Interviewer: The target is a 4-oxalocrotonate tautomerase-like domain-containing protein from Alteromonadaceae: MPIVKFHLADKDISDDQIESVIEQATQIYAEVLDSPVERIRVFVDLHAPNLIGVGGKLVSKGGKNAPFFEFIVMKGRTLAQRQAIAEQFTAMLAATLNVDRAEIRGNCYTVEPENWSIAGSLASEIRKAEIEARANAAS

The starting nanobody, numbered sequentially along its chain, is: EVQLVESGGGLVQAGGSLRLSCVASGITKKGSFMAWYRQPPGNERDWVATILIKFTLFADSVKGRFTVSRDNAKNTLYLQMNSLEPEDTATYYCWDIKNNIWGQGTLVTVSS

Folding the sequences together gives this model.
């Protein structure tokens, strides 16, 4: 279920760096959420530098390289978990891509189980016991 | 419960070295997700290093000078700091990311 999309500039980035982002993001997610690796999806969207503006300046014309990520977790993941993911995705991008961490932005989307589809069925149906156990621990 | 205690801080001359320890009590497992942060006097906490099973990441400001190692038998994470500079002066914290547990910190002062 954990899904992340990284929006990266297609400038000075190698296939090895892209693979590292995917591998590292998967491990960060798995550890923070106690999620099976097979549930995790990581997407990398490479954008042409002339199609990215930062402060009104195109990356192709000297604008800053400013990665953006969007990650999705099911409702019930704590603020501390969401903060840890955002922090560590930021650190990973800065170190792996040699980008100023101050320029990195990310957003967390939380989704209700009844809005999440797994193999055509809603998570509210398939993972009822898992959701109920999480809710009972919170009371 | 997990508790983290940092130690090994102190006063050191520029160009010197220190090794910090972070000892975990309670449950720690192979592949624990750990990080080192530092807080310079009067400033916010800065990321230093992240340690996972397959990789270790360092902030640009410390790359090549700092390294990390573990002793799983002692539940201890180490930060080896070489070629220290005055700007490395800070209180150093370890963070167990999965459990969201921070240590109390150990002060490192680098004099010029």
């Amino acid at each position: 279920m954990p899904i992340v999309k990284f929006h990266l500039a297609d400038k000075d980035i190698s296939d090895d760096q892209i693979e590292s982002v995917i591998e590292q993001a998967t491990q960060i997610y798995a550890e923070v959420l106690d999620s099976p690796v097979e549930r995790i999806r990581v997407f990398v969207d490479l954008h042409a530098p002339n199609l990215i503006g930062v402060g009104g300046k195109l990356v192709s014309k000297g604008g800053k390289n400013a990665p953006f990520f969007e990650f999705i977790v099911m409702k019930g993941r704590t603020l501390a978990q969401r903060q840890a993911i955002a922090e560590q995705f930021t650190a990973m991008l800065a170190a792996t891509l040699n980008v100023d961490r101050a320029e990195i932005r990310g957003n967390c989307y939380t989704v209700e189980p009844e809005n999440w589809s797994i193999a055509g069925s809603l998570a509210s149906e398939i993972r009822k016991a898992e959701i109920e156990a999480r809710a009972n621990a919170a009371s | 419960e997990v508790q983290l205690v940092e130690s090994g801080g102190g006063l050191v001359q520029a160009g010197g070295s220190l090794r910090l320890s972070c000892v975990a009590s309670g449950i720690t497992k192979k592949g624990s997700f750990m990080a080192w942060y530092r807080q310079p006097p009067g400033n916010e906490r800065d990321w230093v290093a992240t340690i996972l099973i397959k990789f270790t990441l360092f902030a640009d400001s410390v790359k090549g000078r700092f390294t990390v190692s573990r002793d799983n038998a002692k539940n201890t994470l180490y930060l080896q700091m070489n070629s220290l500079e005055p700007e490395d002066t800070a209180t150093y914290y370890c963070w167990d990311i999965k459990n969201n547990i921070w240590g109390q910190g150990t002060l490192v002062t680098v004099s010029s």

Designer: Every structure and effect on binding here is computed, not measured.

Interviewer: What do I53R, K54H and L57F in the binder's CDR2 do?

Designer: Computed binding goes up, making this design the incumbent. Ile53 only grazes the target's Gln27 and Glu31, whereas arginine hydrogen-bonds to the first and forms a salt bridge with the second. Phe57 keeps leucine's contacts with target Met92 and Ala95 and adds Gln24 and Ala91, plausibly covering more of this largely nonpolar helical patch. Position 54 makes no lasting contact either way. The swaps arrive together, so none gets sole credit.

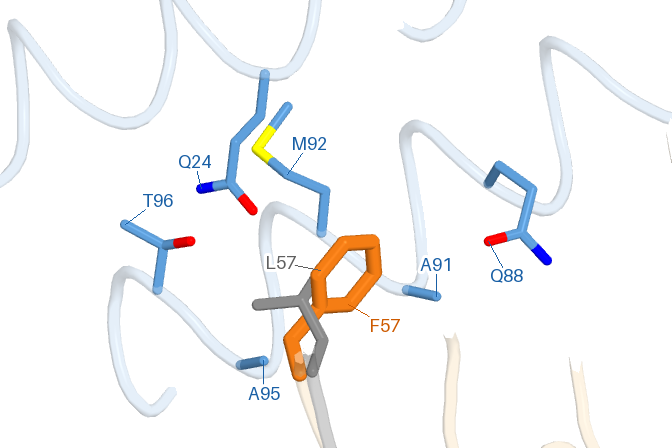
L57F near target Gln24, Ala91, Met92 and Ala95, with the old side chain gray, the new one orange and target residues blue. The close-ups each come from a single predicted structure, whose polar contacts are dashed; the description keeps to bonds found in a majority of the models.

Interviewer: What about K30R and F33I in CDR1, with L52M in CDR2?

Designer: The modelled interface deteriorates sharply. Phe33 rests against the target's Ile28, Glu31, Val32 and Gln88, but isoleucine reaches only Glu31. The binder also loses hydrogen bonds from Ser32 and Arg53. Met52 keeps leucine's partners and position 30 stays out of contact, so I suspect the lost packing at 33.

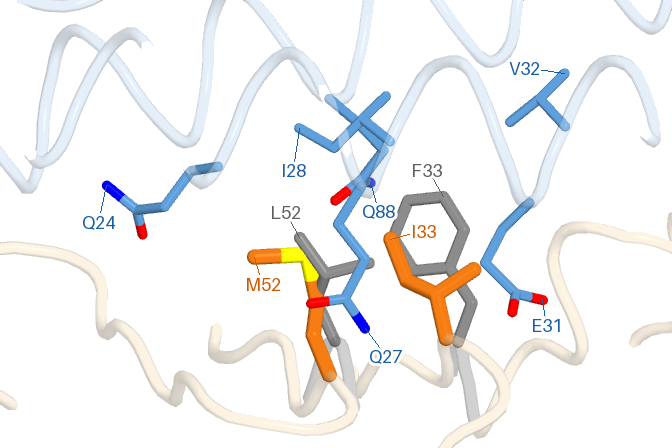
F33I and L52M beside target Gln24, Gln27, Ile28, Glu31, Val32 and Gln88.

Interviewer: And S32Y, F33H and F55T?

Designer: They are predicted to destabilize the complex greatly. The binder's Ser32 hydrogen bond to target Glu31 may be at stake, along with the packing of Phe33 and of Phe55, which lies against target Gln24. With no reliable placement for this design, the new contacts are unknown.

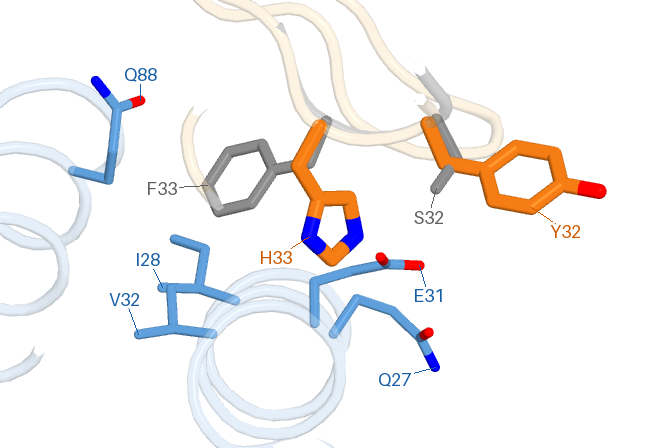
F33H and S32Y, laid onto the earlier design's pose, near target Ile28, Glu31 and Val32.

Interviewer: How do F55P, F57W and F58M fare?

Designer: Computed binding goes down steeply, and the binding arrangement is uncertain. Proline may constrain CDR2, or tryptophan may be too bulky for the patch under Phe57. The binder's Phe58 only brushes target Ala95 to begin with.

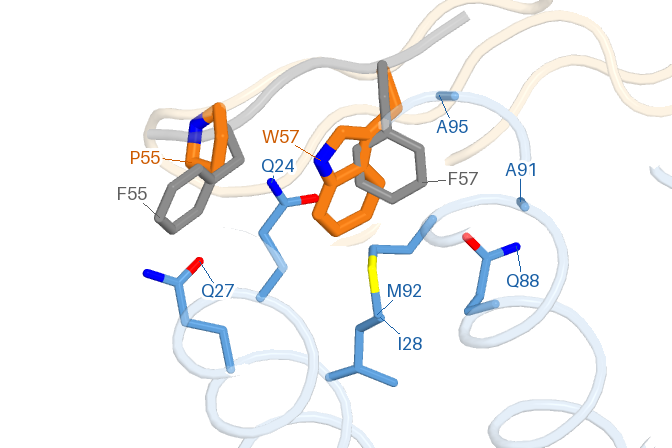
F57W and F55P near target Gln24, Ala91, Met92 and Ala95.

Interviewer: Suppose we take S32T, with I97V and N100L in CDR3?

Designer: The modelled interface improves, and all three carry forward. Thr32 preserves the hydroxyl and its hydrogen bond to target Glu31. Val97 touches target Gln88 more lightly than isoleucine does. Asn100 hardly reaches target Ala80, while leucine settles against both Ala80 and Gln81, so added nonpolar contact is a plausible contributor.

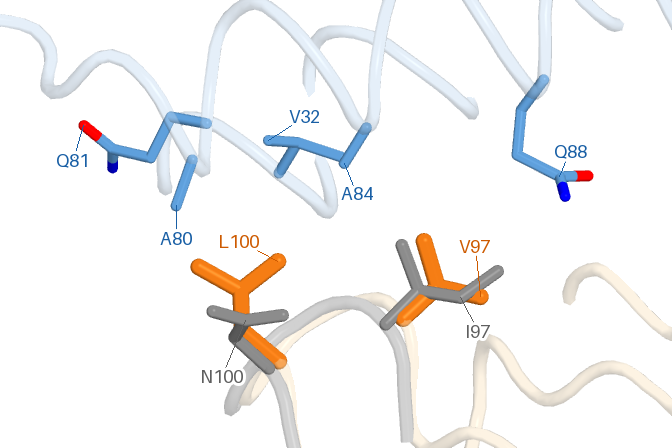
I97V and N100L beside target Ala80, Gln81, Ala84 and Gln88.

Interviewer: What happens with G31L, F33L and F58I?

Designer: Computed binding goes down a long way. Leu33 keeps only target Glu31 among phenylalanine's partners, and the binder's framework Tyr37 stops packing against target Glu87. Position 31 stays clear of the target and 58 stays marginal, so reduced packing is the likeliest explanation.

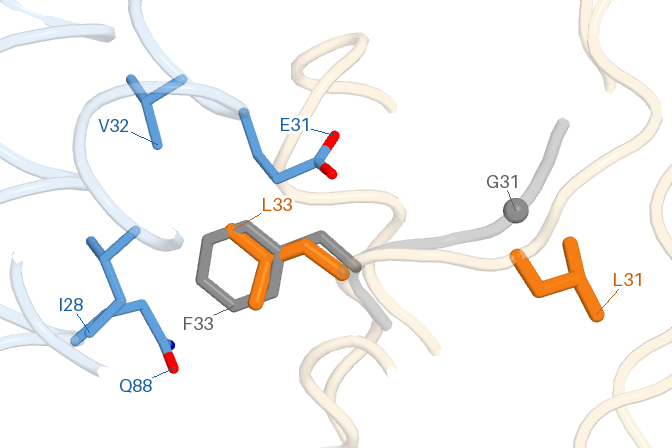
F33L and G31L near target Ile28, Glu31, Val32 and Gln88.

Interviewer: And L52Q, F55L and K98R?

Designer: This design is predicted to destabilize the complex severely. In the incumbent, Leu52 lies against target Gln24, Gln27 and Ile28, while Lys98 forms salt bridges with target Glu31 and Asp34. Glutamine may be too polar there, and arginine keeps the charge but changes its shape. No trustworthy pose emerges to check either idea.

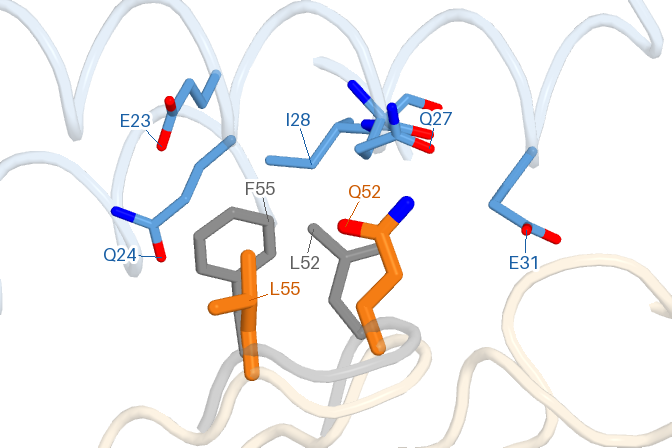
L52Q and F55L, laid onto the earlier design's pose, near target Gln24, Gln27 and Ile28.

Interviewer: Where do R53S, F55L and F57D lead?

Designer: To a large deterioration of the modelled interface, again without a dependable pose. Serine cannot replace Arg53's salt bridge to target Glu31, and aspartate would bring a charge to the nonpolar patch around target Met92. Either could be costly.

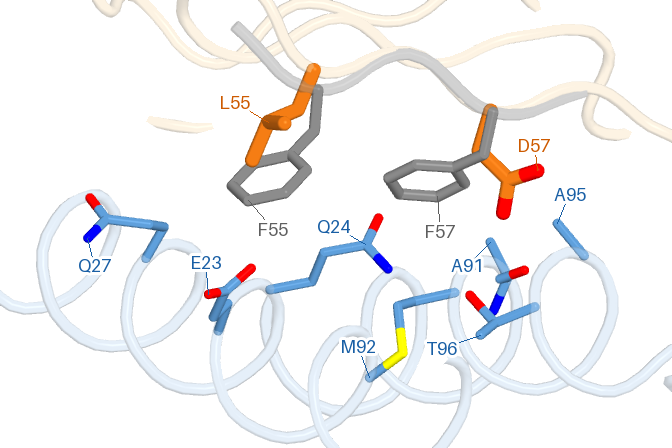
F57D and F55L, laid onto the earlier design's pose, near target Gln24, Ala91, Met92 and Ala95.

Interviewer: How about F33I, F55G and F57Y?

Designer: Computed binding goes down heavily. Tyr57 hydrogen-bonds to target Gln24 but gives up Ala91 and Met92. Ile33 gains target Gln27 and a backbone hydrogen bond to Glu31, yet loses Val32 and Gln88. Gly55 no longer holds target Gln24, and the binder's Lys98 loses its salt bridge to Glu31. The new bonds apparently cannot offset these losses.

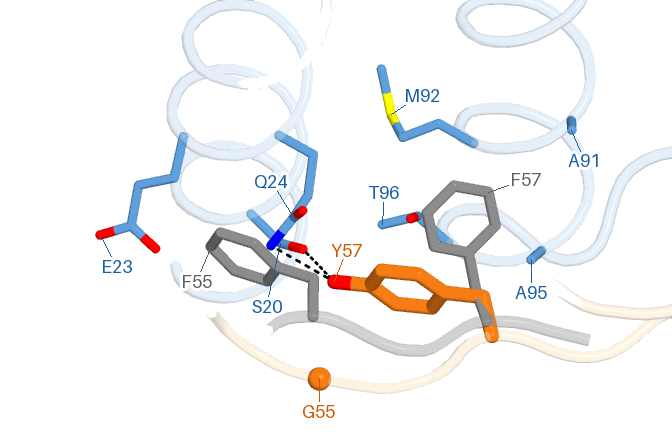
F57Y and F55G near target Gln24, Ala91, Met92 and Ala95.

Interviewer: What comes of K29D, K30G and G31L in CDR1?

Designer: They are predicted to stabilize the complex, and join the incumbent. None makes a persistent contact with the target before or after, so contacts don't explain the gain. Loop shape or the reduced positive charge might matter.

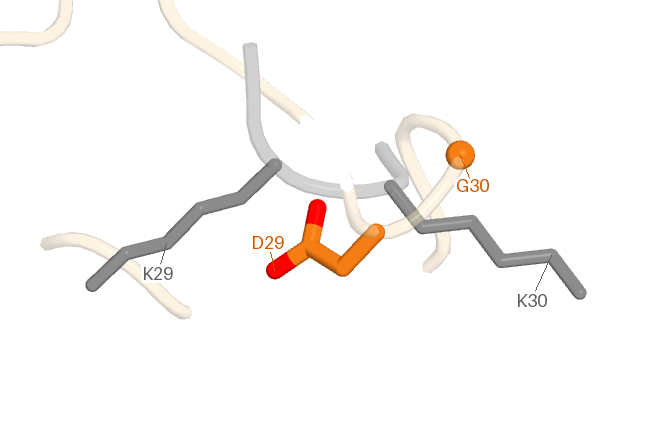
K29D and K30G, with no target residue close enough to be drawn.

Interviewer: And T28D, F33L and F58I?

Designer: The modelled interface deteriorates badly. Position 28 stays away from the target. As in the earlier design with Leu33 and Ile58, leucine retains only target Glu31, and the binder's Tyr37 loses its packing on Glu87. Val97 gains firmer contact with target Gln88, seemingly too little to compensate.

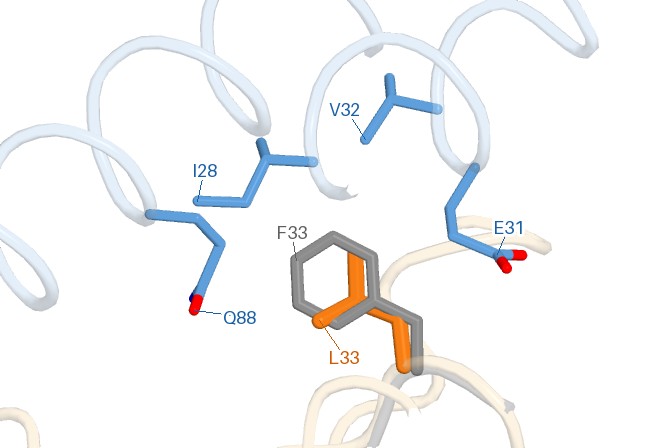
F33L beside target Ile28, Glu31, Val32 and Gln88.

Interviewer: What about F33L, F55G and F58I?

Designer: Computed binding goes up, and this becomes the incumbent. Leu33 now keeps target Ile28 as well as Glu31, and Ile58 still just brushes Ala95. Gly55 gives up target Gln24, but the binder's Arg53 and His54 make backbone hydrogen bonds to Gln27, replacing Arg53's earlier contacts there. Framework Trp47 also gains target Ala95, though Leu52 loses Ile28. Glycine may let CDR2 settle differently, but it also appears in a much poorer design, so the benefit seems to depend on the combination.

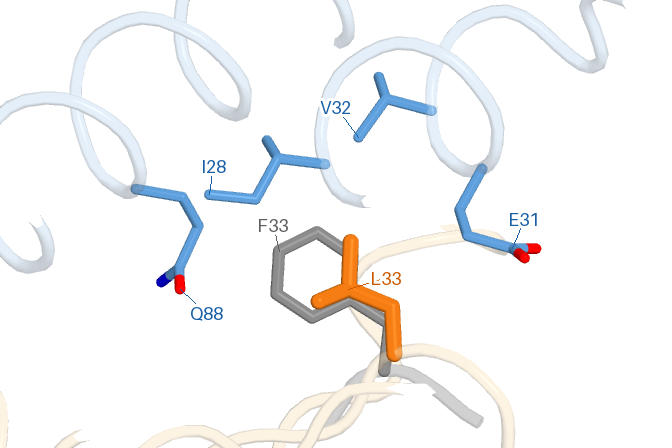
F33L near target Ile28, Glu31, Val32 and Gln88.

Interviewer: How do L33A, H54R and F57Y compare?

Designer: Computed binding goes down. Arg54 keeps the backbone hydrogen bond and adds a salt bridge to target Glu23. Tyr57 touches target Gln24 and hydrogen-bonds to Gln88, but loses Ile28 and Ala95. Ala33 loses Ile28 too. Leaving that hydrophobic target residue less covered may outweigh the polar gains.

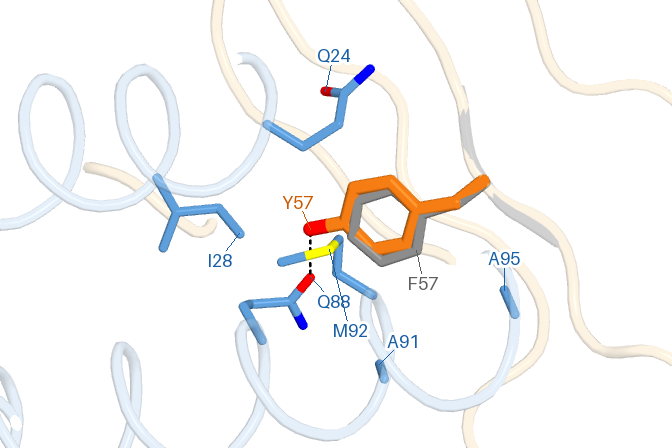
F57Y among target Gln24, Ile28, Gln88, Ala91, Met92 and Ala95.

Interviewer: And L33M, H54S and L100F?

Designer: The modelled interface deteriorates greatly, which the swapped residues' contacts don't explain. Met33 adds target Gln88, Ser54 keeps the backbone bond to Gln27, and Phe100 keeps Ala80 and Gln81. Elsewhere, the binder's Val97 loses Gln88 and Lys98 loses its salt bridge to Glu31, so CDR3 may be disturbed.

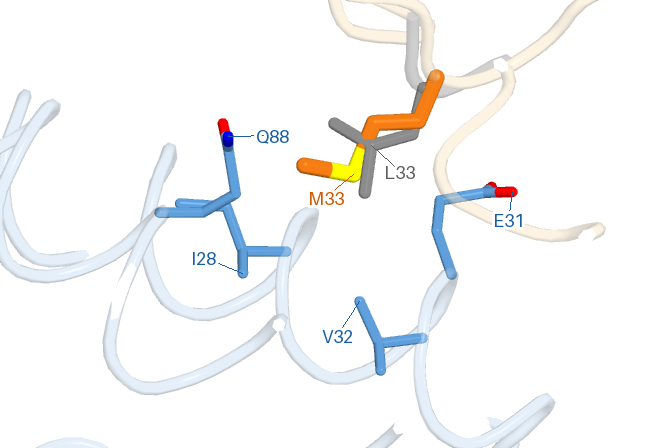
L33M beside target Ile28, Glu31, Val32 and Gln88.

Interviewer: What do T32G, L33R and F57M do?

Designer: They are predicted to destabilize the complex strongly, and the pose is unreliable. Glycine removes the hydroxyl that bonds to target Glu31, arginine would put a charge near target Ile28, and methionine lacks Phe57's broad ring. Their effects cannot be separated.

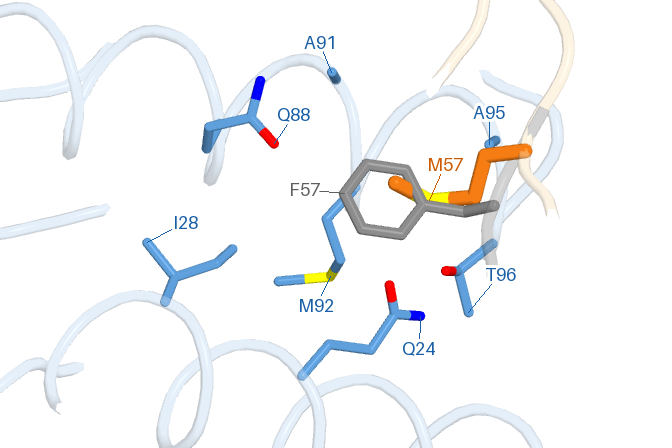
F57M near target Ile28, Ala91, Met92 and Ala95.

Interviewer: Which design is best overall?

Designer: The incumbent, completed by F33L, F55G and F58I. Its modelled interface is confidently placed and greatly improved over the start: EVQLVESGGGLVQAGGSLRLSCVASGITDGLTLMAWYRQPPGNERDWVATILRHGTFIADSVKGRFTVSRDNAKNTLYLQMNSLEPEDTATYYCWDVKNLIWGQGTLVTVSS

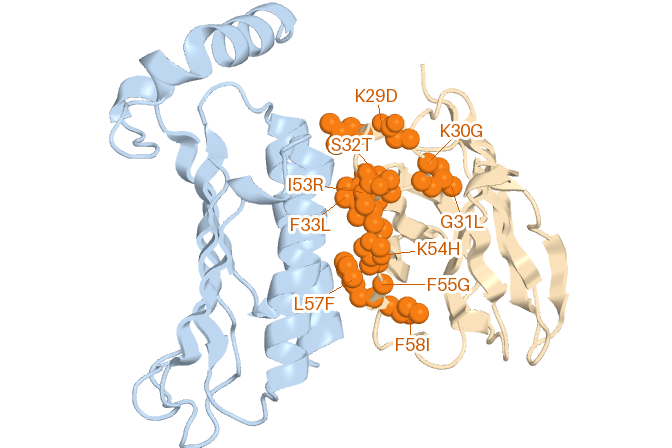
The whole final complex, with the target pale blue, the binder pale orange and side chains that differ from the start as orange spheres.

Interviewer: So what does this target want from a binder?

Designer: The predictions favor nonpolar cover for its helices: phenylalanine at binder position 57 over target Ile28, Ala91, Met92 and Ala95, and leucine at 100 against Ala80 and Gln81. Position 33 suits a hydrophobic residue that reaches Ile28, with leucine favored only alongside Gly55 and Ile58. The binder's Leu52, Trp47, Trp95 and Val97 extend the packing.

They also favor positive charges at binder positions 53 and 98, pairing with target Glu31 and, for Lys98, Asp34. A small hydroxyl side chain at 32 bonds to Glu31, while the binder's Tyr37 and Thr50 hydrogen-bond to the target's Glu87 and Gln88 region.

They disfavor designs that put polar or charged residues at 33, 52 or 57, or that trade nonpolar packing for an extra hydrogen bond. Since the swaps come in groups, these preferences are inferences that depend on the neighboring residues.